Designing a minibinder against an RNase III domain-containing protein

The site on this RNase III domain-containing protein from Methanomicrobiales poses a problem of mixed chemistry. Its helices display aliphatic and aromatic side chains alongside charged ones, and a binder must cover the oily surface without stranding polar groups away from water. Ours is a 64-residue minibinder with three helices.

Target sequence: MRRWLDQLAAVADAIRVVRANVVPAIEADTGIPFSRPDLVILALFQPSTRNLFAEIGDHFRGTGACALSDADLERLAGLSDAAAALAWIGDAALKIGVLREIWNPDVRDAGLLTERRKRYESNANMARLCDRWHLYEHRIRLENDTAAGERDHLKGTLVESVYAILFLEGGLARVAEAVHLLRPQGIGE

Starting binder: MSKEEEIMAKIIDKKPSKEELDKLSKEFDSEIEKELEDDPDIDFDEFVEKMYEKLLDKLLELMK

In silico complex, binder last:
Amino acid sequence: MRRWLDQLAAVADAIRVVRANVVPAIEADTGIPFSRPDLVILALFQPSTRNLFAEIGDHFRGTGACALSDADLERLAGLSDAAAALAWIGDAALKIGVLREIWNPDVRDAGLLTERRKRYESNANMARLCDRWHLYEHRIRLENDTAAGERDHLKGTLVESVYAILFLEGGLARVAEAVHLLRPQGIGE
Amino acid sequence: MSKEEEIMAKIIDKKPSKEELDKLSKEFDSEIEKELEDDPDIDFDEFVEKMYEKLLDKLLELMK
């Protein structure tokens, strides 16, 4: 019980910091205020939070002793899964958005366009923007989260989620307005 | 409700597997390449609209 209260307080504090610092940093770069900044918070939930809410849910199931319903606790336990789905939406939206960025009517080779898209979409390139927005250090996680061996992939996933939110709020046009932020170093030499 | 709004409303409650997401990503990549190979003279705006609608339909199907 005491451990859960400490972990819940840490999660609440992490949410406050994301809202105060991370959301404005993204908005400053895109020039576009989020209509649903809570989706940025959702995107930062990591799998380690699943066990916290699942343990609380198991303990209080059917008792009525928790202020949160069984359904609410189940939704909270699933936030990191929703975050993964959001990242996939962003990955898909970027395939079209980057294509708009790199399209050249004189070059219609599908293989070449795919190679150019991959430079925008690479984990290493996305990690650069992730670092600029401070997404990785503001992941909403329990202290024992040890996914360091997949760091560039995780960083890319967080950036994809931001573009997913732009896509869901304003369609492909909103994504296209922000794709320039992903230009690989050395493009346009 | 637009397709984008419907997807946003469903994302919190729907939990597609990593395998489902990876499969759809690969299918979408293949569809981009196939469309460009099948019609190399396709107008860019027409191509983008076509692929955008395919993407929204795939996302809605995944979110069922």

All structures and binding effects here are computed, not measured. Each candidate mutates the parent, the best binder so far, which stays in place unless a candidate improves on it.

Gain, loss or no change in predicted affinity from Ile11 to Val in helix 1 and Leu21 to Met in helix 2?

Result: No appreciable change. Ile11 rests on the target's Ala85, whereas the shorter Val only grazes nearby residues. Met21 stays against the target's Trp88 but gives up Leu21's backbone hydrogen bond to it and the contact with Ala85. These contacts appear dispensable.

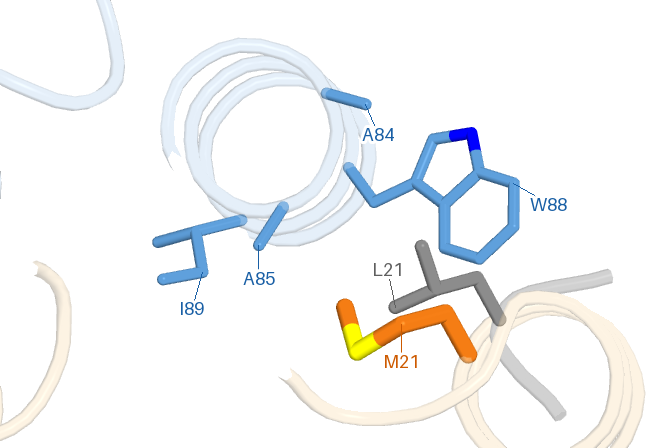
Leu21 to Met near the target's Ala85 and Trp88, with the old side chain gray, the new one orange and target residues blue. The close-ups each come from a single predicted structure, whose polar contacts are dashed; only those that persist from model to model count as bonds in the text.

Does the modelled binder lose or gain affinity with Leu36 to Val in helix 2, plus Leu55 to His and Leu56 to Val in helix 3?

Result: It loses predicted affinity, and no reliable bound structure emerges. In the parent, Leu36 touches the target's Trp103 and Ala110, Leu55 covers Ala92, Ile96 and Phe167, and Leu56 also meets Phe167. Smaller or more polar replacements probably weaken this hydrophobic cover, though their shares cannot be separated.

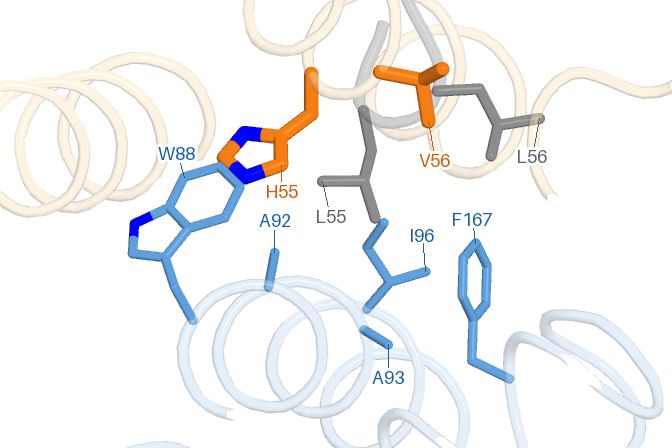
Leu55 to His and Leu56 to Val near the target's Ala92, Ile96 and Phe167.

Does Ile7 to Leu, in helix 1, give better predicted affinity than the parent has?

Result: No, about equal. Ile7 leans on the target's Leu168, while Leu finds no lasting partner, suggesting that this contact contributes little.

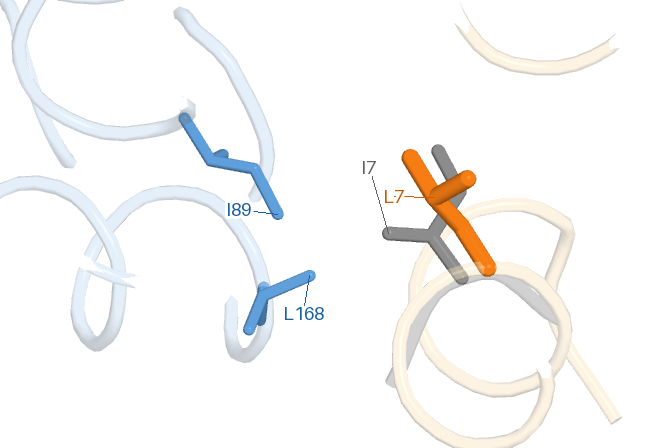
Ile7 to Leu near the target's Ile89 and Leu168.

Is gain, loss or no change expected from Asp13 to Leu in helix 1, Lys15 to Gly in the following loop and Met51 to Asn in helix 3?

Result: A predicted loss, with the binder's placement uncertain. The mutations remove Asp13's salt bridge to the target's Arg75, the Lys15 side chain lying against Asp81, and Met51's nonpolar cover for Ile96. Any of these could matter.

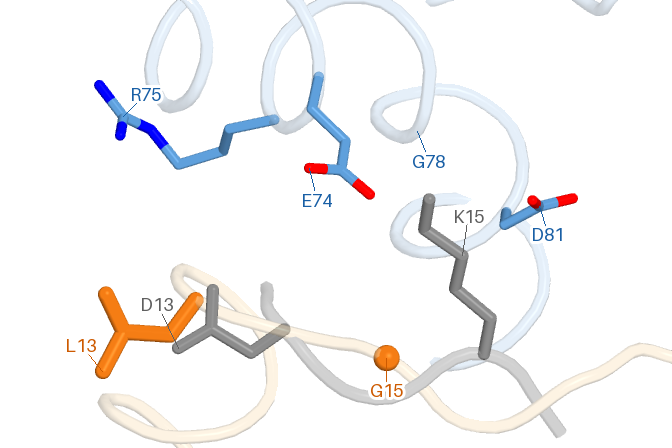
Asp13 to Leu and Lys15 to Gly near the target's Arg75 and Asp81.

Does computed affinity fall or rise with Asp13 to Asn, Asp29 to Leu in helix 2 and Ile42 to Glu in the second loop?

Result: It falls, and the complex cannot be modelled confidently. The parent's Asp13 and Asp29 pair with the target's Arg75 and Lys95, and neutral replacements cannot form salt bridges, a plausible cause. Ile42 hydrogen-bonds to the target's Arg108 through its backbone, so its part is less clear.

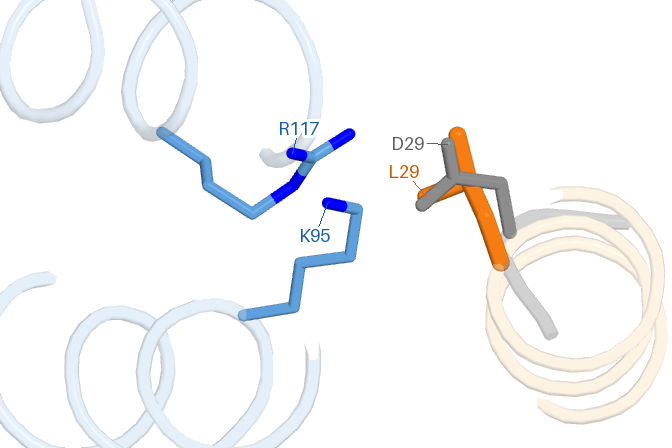
Asp29 to Leu near the target's Lys95 and Arg117.

Is Leu36 to Ile predicted to improve on the parent's affinity?

Result: No, affinity is predicted to be about equal. Ile keeps the contact with the target's Ala110 and drops the one with Trp103. A similarly sized hydrophobe seems sufficient.

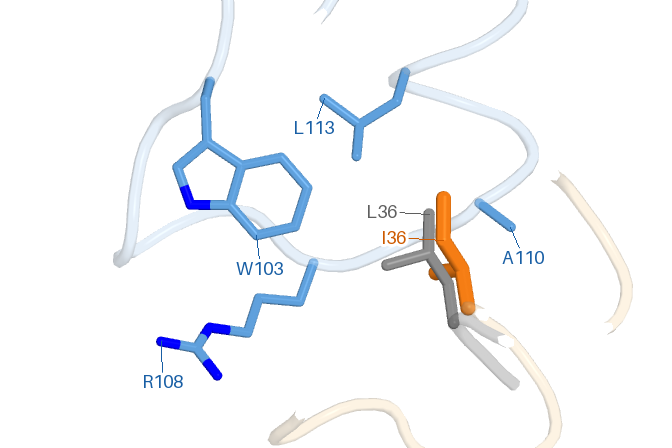
Leu36 to Ile near the target's Trp103 and Ala110.

Gain, loss or no change in modelled affinity from Tyr52 to Glu, in helix 3?

Result: A large predicted gain, making this the new parent. Like Tyr, Glu lies against the target's Phe167 and Leu172, but it adds a hydrogen bond to the Leu172 backbone. Its carbon stem can pack while its carboxylate accepts that bond, which probably explains the benefit. Elsewhere, the binder's Glu4 now reaches the target's Leu168.

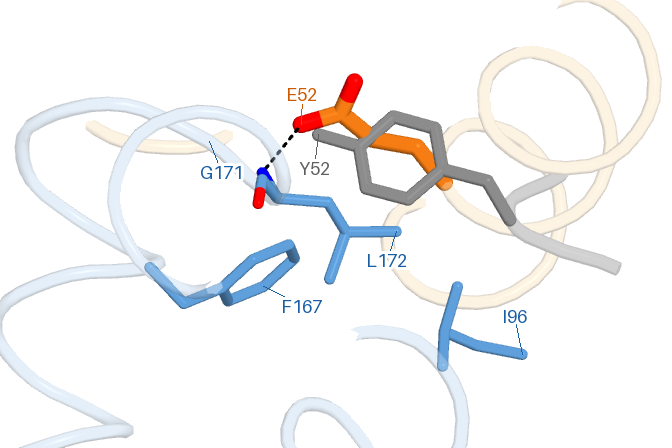
Tyr52 to Glu near the target's Phe167, Gly171 and Leu172.

Is the candidate with Glu4 to Lys in helix 1 and Phe44 to Met in helix 3 expected to lose or gain affinity?

Result: It gains greatly in predicted affinity and becomes the parent. Lys4 keeps the contact with the target's Leu168 and extends to Gly171. Met44 retains Phe's contacts with the target's Arg100 and Trp103 but not Leu99, while the binder's Val48 now meets Arg100. Flexible side chains may let the helices settle better, but neither mutation can be credited alone.

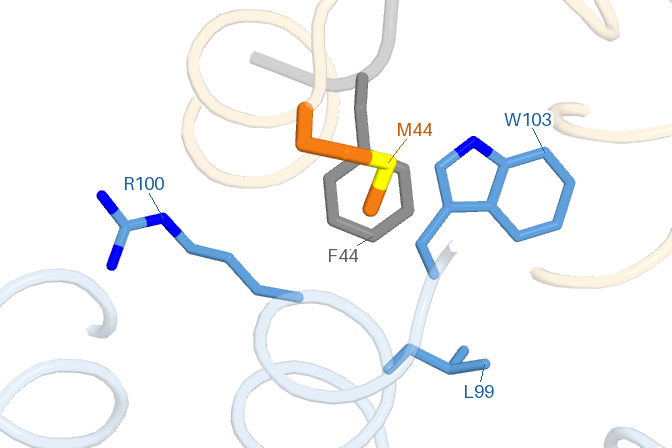
Phe44 to Met near the target's Leu99, Arg100 and Trp103.

Do Asp45 to Pro and Leu55 to Glu, both in helix 3, give better computed affinity?

Result: No, far poorer predicted affinity. Pro45 forfeits a salt bridge to the target's Arg100. Glu55 still touches the target's Ala92 and Phe167, but puts a charge on nonpolar surface, which is probably costly. The binder's Glu52 also loses its hydrogen bond.

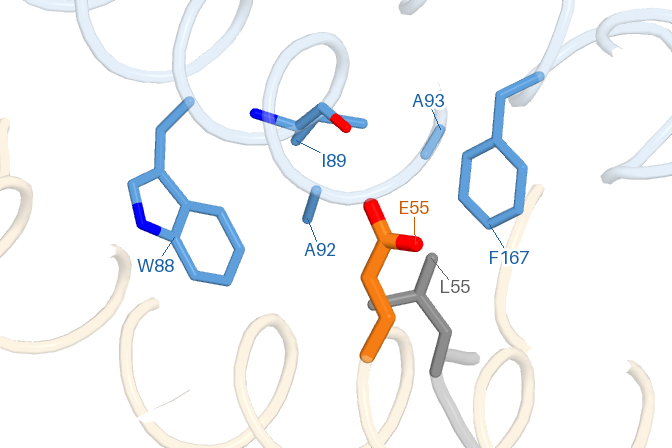
Leu55 to Glu near the target's Ala92 and Phe167.

Is the prediction gain, loss or no change for Ile32 to Pro and Leu36 to Pro in helix 2, with Leu59 to Asn in helix 3?

Result: A large predicted loss, with no dependable binding arrangement. In the parent, Ile32 meets the target's Lys95 and Ile96, Leu36 meets Trp103, and Leu59 meets Ile89. Proline lacks the backbone hydrogen that helices need, so helix 2 may distort, and polar Asn is a poor match for Ile89.

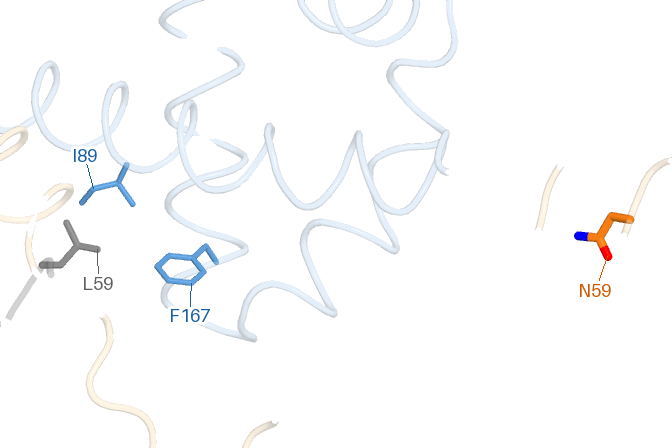
Leu59 to Asn, overlaid on the parent's pose, near the target's Ile89 and Phe167.

Does predicted affinity drop or climb with Ile11 to Leu, Leu21 to Ser and Met51 to Tyr?

Result: Neither, to any clear degree. Leu11 keeps the target's Leu86 but leaves Ala85, Ser21 still touches Trp88, and Tyr51 takes over covering Ile96. These positions seem to allow some variety.

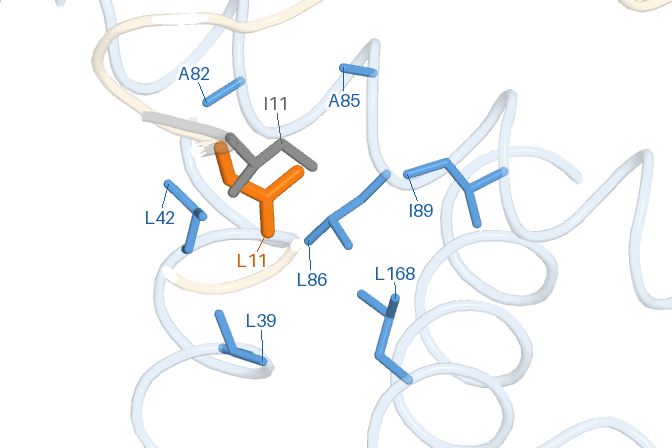
Ile11 to Leu near the target's Ala85, Leu86 and Ile89.

Do Asp45 to Ala, Glu52 to Ile and Leu59 to Phe beat the parent in modelled affinity?

Result: No, predicted affinity is far poorer. Ala45 cannot pair with the target's Arg100, and Ile52 packs against Ile96, Phe167 and Leu172 without the backbone hydrogen bond. Phe59 spreads from the target's Ile89 onto Ala85 and Trp88. The extra hydrophobic contact apparently cannot replace the polar links, although Phe's bulk could itself be a problem.

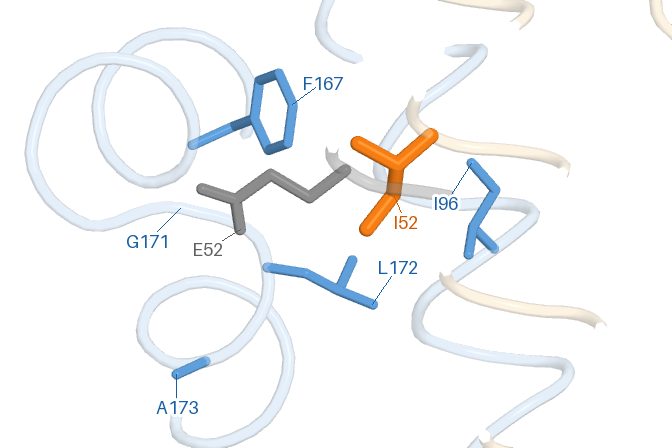
Glu52 to Ile near the target's Ile96, Phe167 and Leu172.

Gain, loss or no change in computed affinity from Met8 to Gln in helix 1 and Ile32 to Met?

Result: Essentially no change. Gln8 preserves packing with the target's Leu39 and Leu168 and adds hydrogen bonds to Arg36 and the Leu168 backbone. Met32 keeps the target's Ile96 but leaves Lys95. The new bonds may only repay the cost of taking Gln out of water.

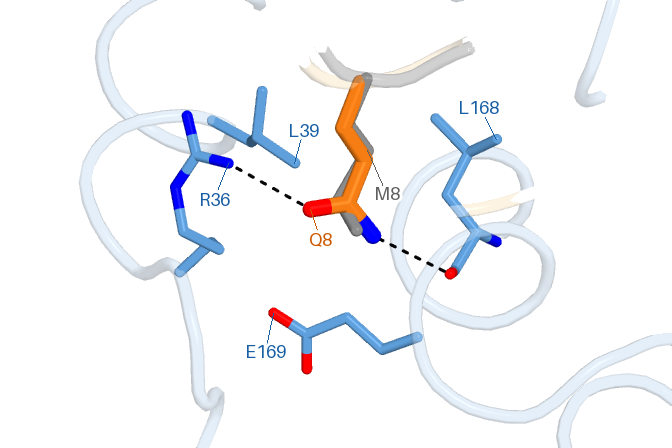
Met8 to Gln near the target's Arg36, Leu39 and Leu168.

Is affinity predicted to be lost or gained with Lys4 to Arg and Ile11 to Leu?

Result: Neither, by the prediction. Arg4 keeps Lys's contacts and hydrogen-bonds to the backbone of the target's Phe167 and Leu168, while Leu11 again leaves Ala85. The contacts do not explain why the added bonds bring no benefit.

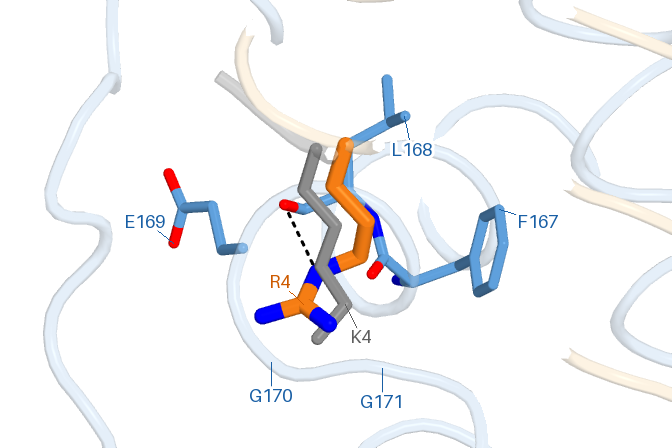
Lys4 to Arg near the target's Phe167, Leu168 and Gly171.

Do Ile11 to Met, with Asp22 to Lys and Ile32 to Trp in helix 2, give better predicted affinity than the parent has?

Result: Yes, better predicted affinity, and all three are kept. Met11 adds the target's Ile89 to Ala85 and Leu86. Lys22, like Asp, lies against the target's Trp88. Trp32 leaves the target's Lys95, keeps Ile96 and reaches Leu99 and Arg117. Broader packing is a likely explanation, though no single mutation is isolated.

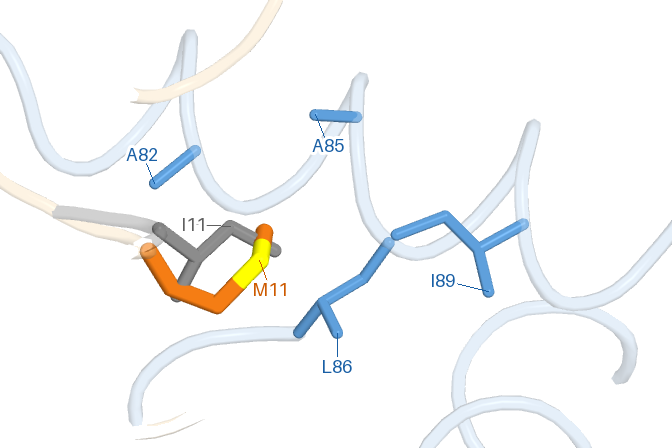
Ile11 to Met near the target's Ala85, Leu86 and Ile89.

This candidate is the best overall, with a confidently modelled interface and far better predicted affinity than the start. It carries Glu4 to Lys, Ile11 to Met, Asp22 to Lys, Ile32 to Trp, Phe44 to Met and Tyr52 to Glu.

Final binder: MSKKEEIMAKMIDKKPSKEELKKLSKEFDSEWEKELEDDPDIDMDEFVEKMEEKLLDKLLELMK

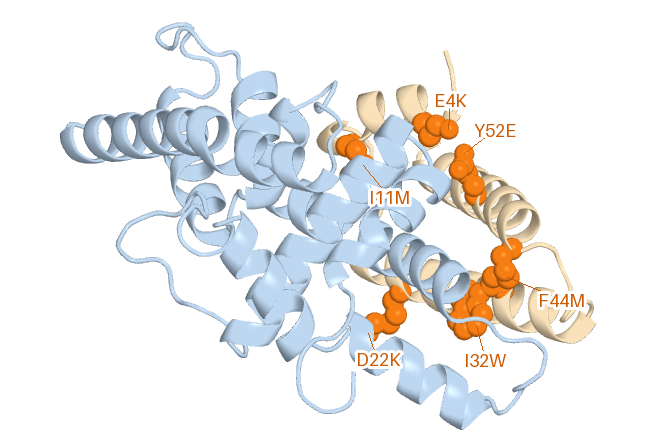
The final complex, with the target pale blue, the binder pale orange and side chains that differ from the start as orange spheres.

For this target, the predictions favor a hydrophobic face bordered by well-placed polar groups. The binder's Phe28, Phe47, Leu55, Leu56 and Leu59 cover the patch formed by the target's Ile89, Ala92, Ile96, Leu99 and Phe167, with Met or Tyr fitting at binder position 51. The clearest single preference is binder Glu52, bonded to the target's Leu172 backbone. Lys or Arg at binder position 4 with Met44, and Met11 with Lys22 and Trp32, are favored as groups.

The predictions also favor keeping the binder's Asp13, Asp29 and Asp45 opposite the target's Arg75, Lys95 and Arg100, and avoiding polar residues at binder positions 55 and 59 or prolines in helix 2, though this evidence comes from combined mutations. Binder positions 7, 8 and 21 appear tolerant, and extra contacts alone do not ensure better predicted binding.